# Side-chain replacements in a minibinder against UPF0125 protein ENK40_05080

The starting design was an 85-residue minibinder modelled against the UPF0125 protein ENK40_05080 from Gammaproteobacteria. All structures and binding effects described here were computed, not measured in a laboratory.

Target sequence: MADKIHVEVAYAREDRQKIIGLEVEEGTTLEQAILQSGILDDFPEIDLSKNKVGIFGKISKRDAVLRENDRVEIYRPLIADPKASRRKRAEKKSRTSEAAETTN

Starting design: GGYSPNEARFKQQATDVLSEKEPGYMPRLLSIEEGDDEDEDGNLYYKAIVLFSPKKDPRDVKIYLYLITVDKNYNVSATKIRRLQ

In silico complex, binder last:
């Protein structure tokens, strides 16, 4: 008799969120649970070559083996660096002012 | 790959602030995106989709939309916008 574990797969965007519970065989990997859950059918924008995945907030490899009660989390792309954000906004602001001043 | 050092630091700062918002729950940042332009006070705004789960029983989850604010001194604060699930 194959031993089963309960895991969850979660993905969210602002307009739609899903947390899918499923039973999988012991030894199931993170990627296998994502595929078995059907969540990719619900969210066709997910691309496992681009979206980072993790277990309980820690980025994990797609071949990581799951344990009982693990939650696989599929993250939307994250680019959040406040120092870089301030530089980009300051540069954008200066570029806009320069463009206005150089209008023929 | 992981996050850059600055991204990892910000993620940790946001997570620490969020952990105080739902006592007994752990936050998981499913998404964080830079918001609109910086306001007149020099604050940066990010919209975050945050999954909260209990430390003891992961099946009781809440998903919220949060505004993450970073001031000029890089202090991070979080304001709940609404519950998503």
């Amino acid at each position: 008799m194959a031993d089963k574990i309960h895991v969850e797969v979660a993905y969210a965007r602002e307009d739609r969120q899903k947390i899918i519970g499923l039973e999988v065989e012991e030894g199931t990997t993170l990627e296998q649970a994502i595929l078995q859950s059907g969540i990719l059918d619900d969210f066709p924008e997910i691309d496992l070559s681009k979206n980072k995945v993790g277990i309980f907030g820690k980025i994990s490899k797609r071949d990581a083996v799951l344990r009982e009660n693990d939650r696989v989390e599929i993250y939307r792309p994250l680019i959040a660096d406040p120092k870089a954000s301030r530089r980009k906004r300051a540069e954008k602001k200066s570029r806009t002012s320069e463009a206005a001043e150089t209008t023929n | 790959g992981g996050y850059s050092p600055n991204e990892a630091r910000f993620k940790q700062q946001a997570t620490d602030v969020l952990s105080e918002k739902e006592p007994g729950y752990m936050p998981r940042l499913l998404s964080i995106e830079e918001g609109d332009d910086e306001d007149e006070d020099g604050n940066l705004y990010y919209k975050a989709i945050v999954l909260f789960s209990p430390k003891k029983d992961p099946r009781d989850v809440k998903i919220y939309l949060y505004l993450i604010t970073v001031d000029k001194n890089y202090n991070v604060s979080a304001t709940k916008i609404r519950r998503l699930q």

The binder's first strand ran along target residues 73 to 80, and its helix lay against target L78 to P82. Its sheet met target A12 to E14, Q17, I19 and R71 at one end, and the target helix bearing P82 to R89 at the other. Each round edited the current lead and was judged against it.

## The sheet and its edge strand

Round 1 replaced I with M at position 49, where isoleucine touched target A12, R13 and E14. Predicted binding was impaired. Methionine kept A12 and R13 but lost E14, suggesting that the branched side chain fitted this patch better.

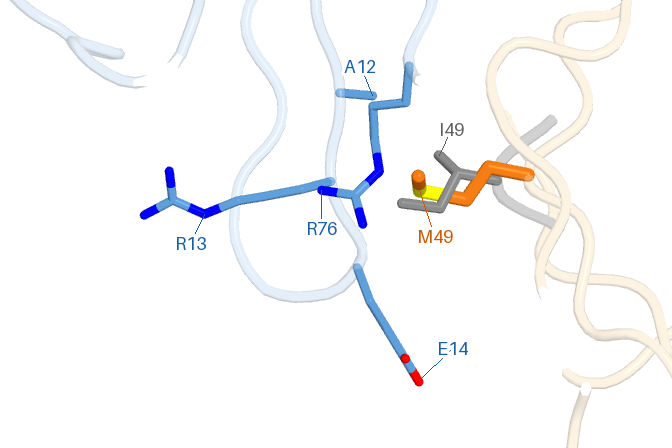
I to M at position 49 near target A12, R13 and E14, with the old side chain gray, the new one orange and target residues blue. The close-ups each come from a single predicted structure, whose polar contacts are dashed; some don't hold up in repeat predictions, and the text doesn't count them.

Round 2 combined L to M at position 29, L to D at 51 and V to M at 70. Binder L29 grazed target Y75, L51 rested on R71, and V70 contacted P82 and R86. The modelled complex weakened greatly. No reliable pose emerged, so contacts could not identify a cause.

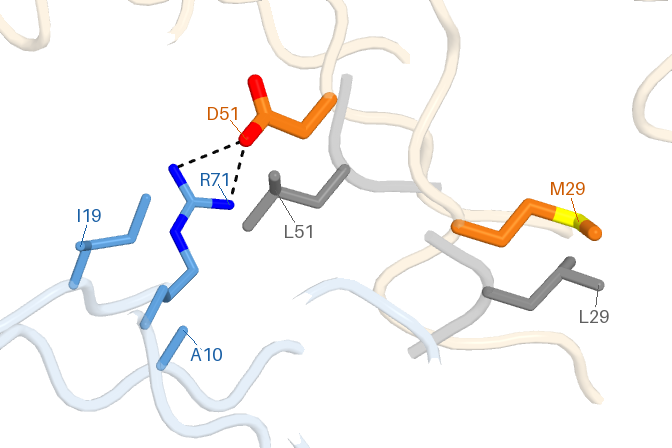
L to D at position 51 and L to M at 29, with target A10, I19 and R71.

Round 3 changed only L to R at position 29, at the fringe of target Y75. The variant was predicted to bind far less strongly. It could not be placed reliably; a charge here may have disturbed the binder's own packing.

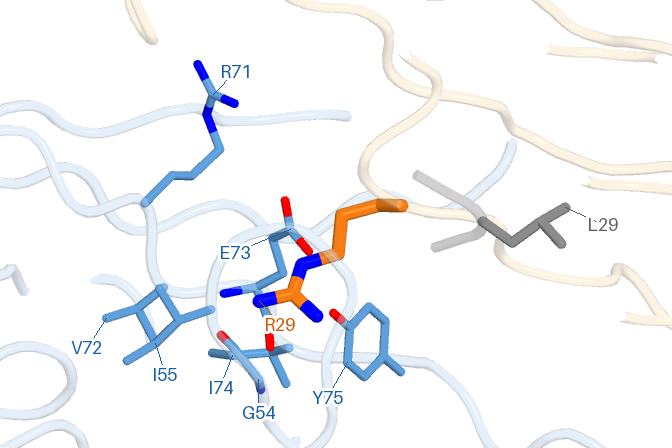
L to R at position 29, overlaid on the earlier pose beside target R71 to Y75.

Round 4 replaced I with V at position 32, which lay against target L78 and A80. The computed effect was favorable, and the variant became the current lead. Valine kept L78, and its backbone hydrogen-bonded to target P77 and I79. Closer backbone pairing may have outweighed the loss of binder E33's salt bridge to target R76.

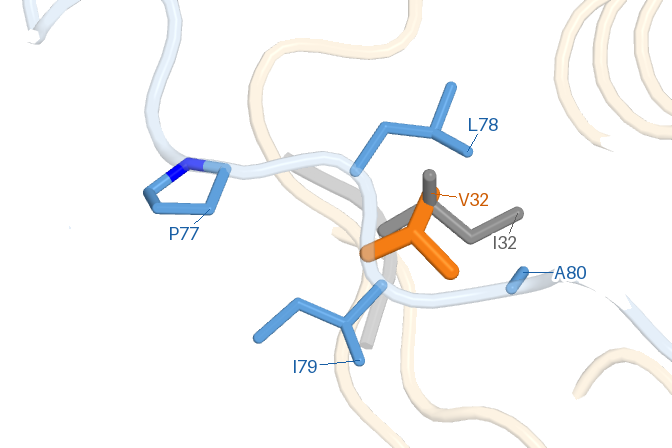
I to V at position 32, with target P77 to A80.

Round 5 changed R to S at position 28. Arginine had contacted target F56 and G57 and formed a salt bridge with E73. Predicted binding improved, and the replacement was retained. Serine hydrogen-bonded to E73 and the G57 backbone, while binder M26 reached target F56 and the E33 salt bridge returned. A small polar residue probably let the strand settle closer.

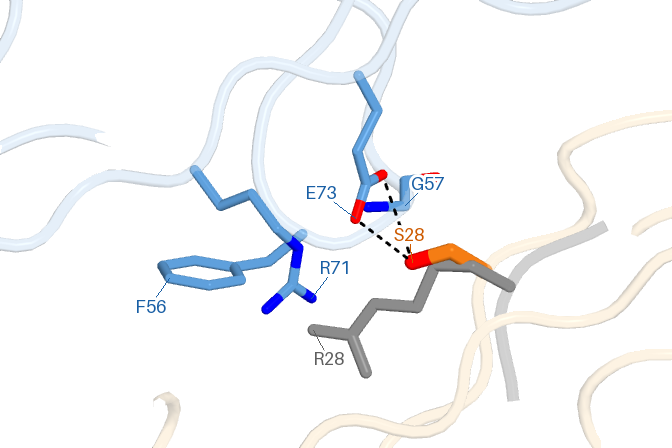
R to S at position 28, with target F56, G57 and E73.

## The edge strand and the periphery

Round 6 combined V to L at position 32, P to K at 58 and N to D at 73. Binder V32 touched target L78, P58 contacted F56 and R71, and N73 had no stable partner. The modelled complex stayed about as strong, and the lead was unchanged. Leucine touched target L78 and A80, whereas the other new residues made no lasting contact. Gains and losses may have cancelled.

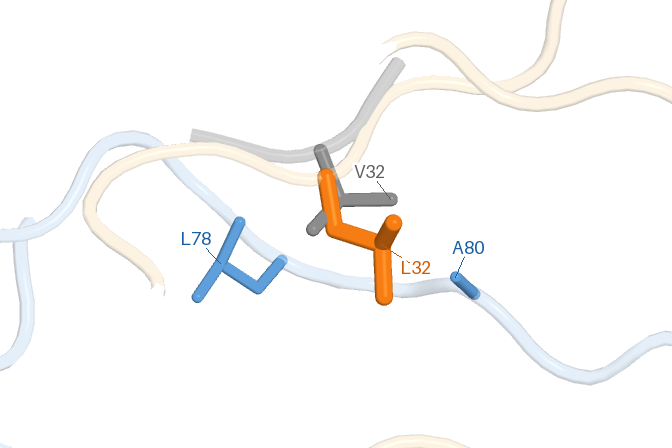
V to L at position 32, with target L78 and A80.

Round 7 joined P to K at position 58 with Y to I at 64 and Y to G at 74. Binder P58 contacted target F56 and R71, Y64 lacked a steady partner, and Y74 leaned on P82 and K83. The variant was predicted to bind more strongly, and all three replacements were carried forward. None of the new residues held a target contact, but binder V32, E34 and Y46 gained contacts with target P77, I79 and P82, respectively. The benefit was probably indirect and could not be assigned to one replacement.

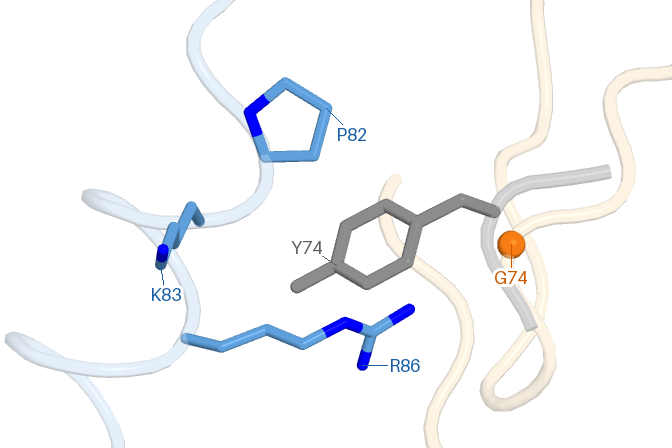
Y to G at position 74, with target P82, K83 and R86.

Round 8 changed G to Q at position 2, which brushed target K52 and I59. The computed effect was neutral, and glycine stayed. Glutamine only skimmed K52, presumably too lightly to matter.

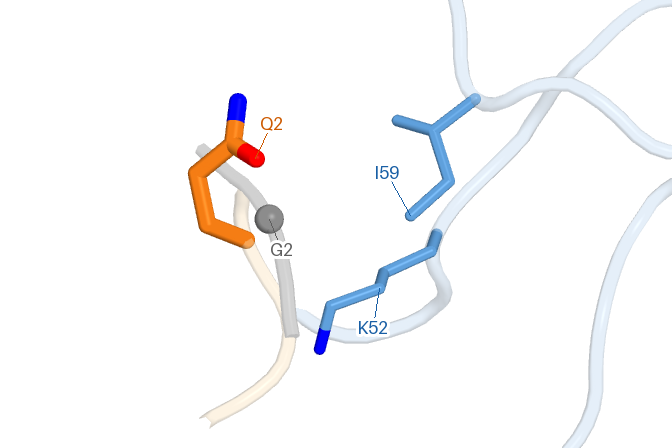
G to Q at position 2, with target K52 and I59.

Round 9 changed E to D at position 38, a loop site without stable target contact in the current lead. Predicted binding was preserved, and the lead stood. Aspartate kept the charge and likewise found no partner.

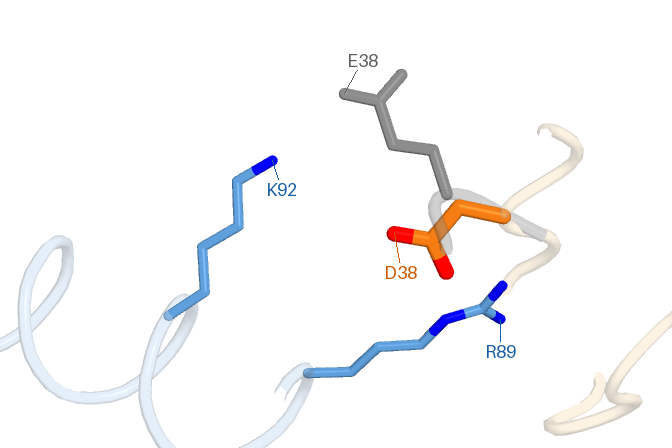
E to D at position 38, with target R89 and K92.

## The sheet face and adjoining loops

Round 10 combined L to A at position 44, L to K at 51 and L to R at 84. Binder L44 had rested on target P82, S85 and R86, L51 on R71, and L84 on Q17. The modelled complex weakened sharply and had no dependable pose. Lost nonpolar packing and a positive charge beside target R71 were plausible, unseparated causes.

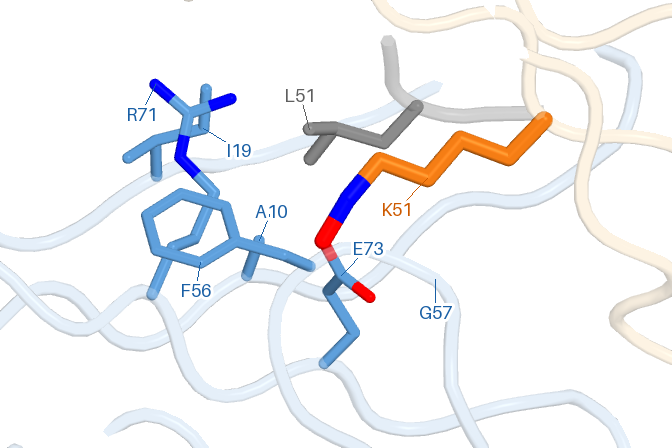
L to K at position 51, with target I19, R71 and E73.

Round 11 changed only L to Y at position 84, next to target Q17. The variant was expected to bind about as strongly and was not adopted. Tyrosine kept Q17 and added packing and a hydrogen bond at target E14. Losses elsewhere, including binder L51's contact with target R71, may have offset this.

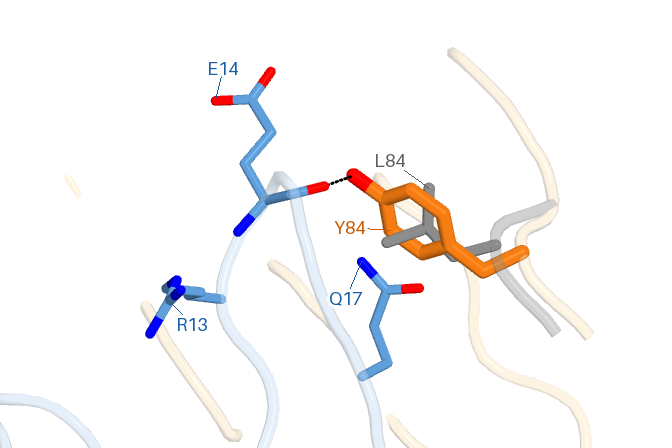
L to Y at position 84, with target R13, E14 and Q17.

Round 12 combined E to R at position 33, L to I at 44 and L to H at 84. Binder E33 had paired with target R76, L44 lay on the target helix, and L84 touched Q17. The computed effect was unfavorable. Arginine paired with target E14 instead, isoleucine additionally reached target R89, and histidine lost contact. Binder V32 also lost its backbone hydrogen bonds, a possible cause not traceable to one replacement.

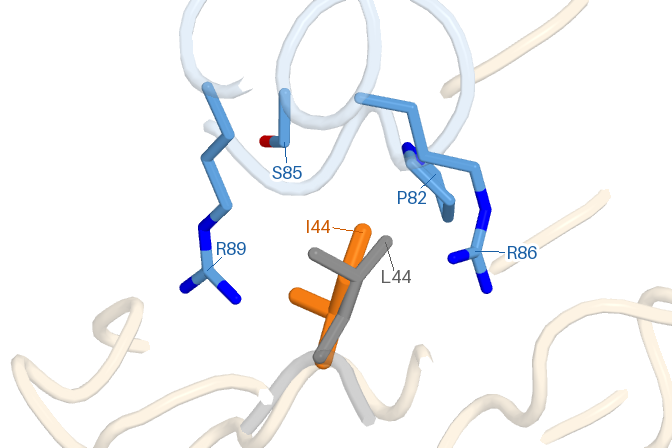
L to I at position 44, with target P82, S85, R86 and R89.

Round 13 changed I to S at position 63, which nestled against target Q17 and I19. Predicted binding was severely impaired. Serine hydrogen-bonded to target R71 instead, and binder Y3 and N6 lost contact with target K52 and D81. Removing a hydrophobic anchor had probably shifted the whole binder.

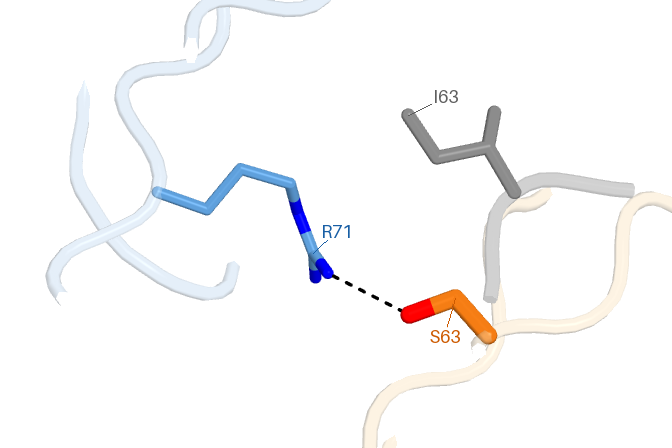
I to S at position 63 near target R71, with the old binder overlaid on the new pose.

Round 14 combined L to Y at position 30, R to G at 82 and L to K at 84. Binder L30 lay on target E73 and Y75 and bonded to the R76 backbone, R82 paired with E14, and L84 touched Q17. The modelled complex weakened greatly. Tyrosine kept the backbone bond but traded target Y75 for A10 to A12, and lysine took over the salt bridge that glycine could not make. The bulky ring may have displaced the sheet, since binder I63 lost target I19, but its effect was not isolated.

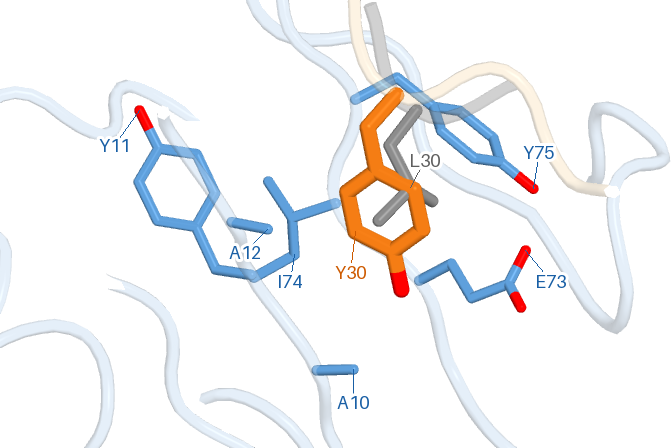
L to Y at position 30, with target A10 to A12 and E73 to Y75.

Round 15 changed D to E at position 39, in marginal contact with target R89. The variant was predicted to bind about as strongly and was not kept. Glutamate also only grazed R89, so the extra length apparently added little.

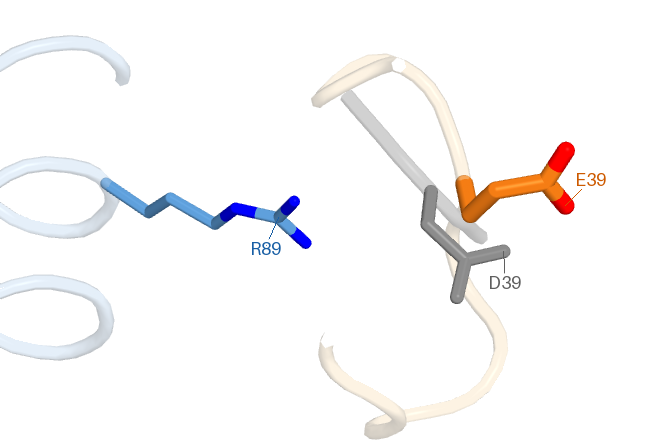
D to E at position 39, with target R89.

Round 16 combined G to R at position 1, I to R at 63 and L to I at 84. Binder G1 had no stable partner, I63 touched target Q17 and I19, and L84 touched Q17. The computed effect was strongly unfavorable. Binder R1 brushed target K52, R63 kept only Q17, and I84 lost contact, while binder Y3, E7 and K11 all left target L78. As in round 13, losing the hydrophobic residue at 63 was a plausible cause, although here it was not changed alone.

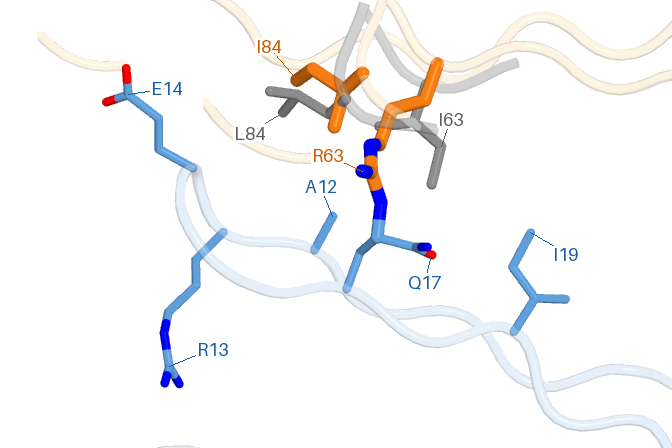
I to R at position 63 and L to I at 84, with target E14, Q17 and I19.

## The interface as a whole

The best design was the lead from round 7, predicted with a confident interface to bind far better than the start. It carried R to S at position 28, I to V at 32, P to K at 58, Y to I at 64 and Y to G at 74.

Final design: GGYSPNEARFKQQATDVLSEKEPGYMPSLLSVEEGDDEDEDGNLYYKAIVLFSPKKDKRDVKIILYLITVDKNGNVSATKIRRLQ

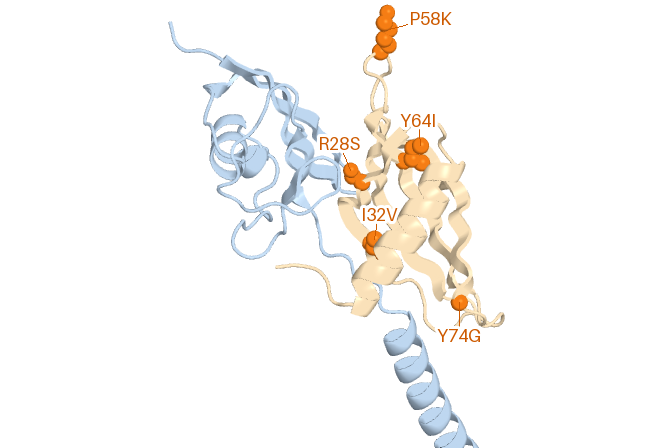
The final complex, with the target pale blue, the binder pale orange and side chains differing from the start as orange spheres.

The predictions favored an edge strand paired with the backbone of target R76 to I79, with a small hydrogen-bonding serine at binder position 28 and valine over isoleucine at 32. On the sheet they favored branched hydrophobic residues: isoleucine at 63 against target Q17 and I19, and at 49 against A12 to E14. Leucines at 30, 44 and 51, facing target Y75, P82 and R71, also appeared worth keeping, as did the salt bridges from binder E33 and R82 to target R76 and E14, although these sites were changed only in combination.

The predictions disfavored arginine at 29, methionine at 49, serine at 63 and, less certainly, charges at 51 or 63. Single replacements at peripheral positions 2, 38, 39 and 84 made little predicted difference.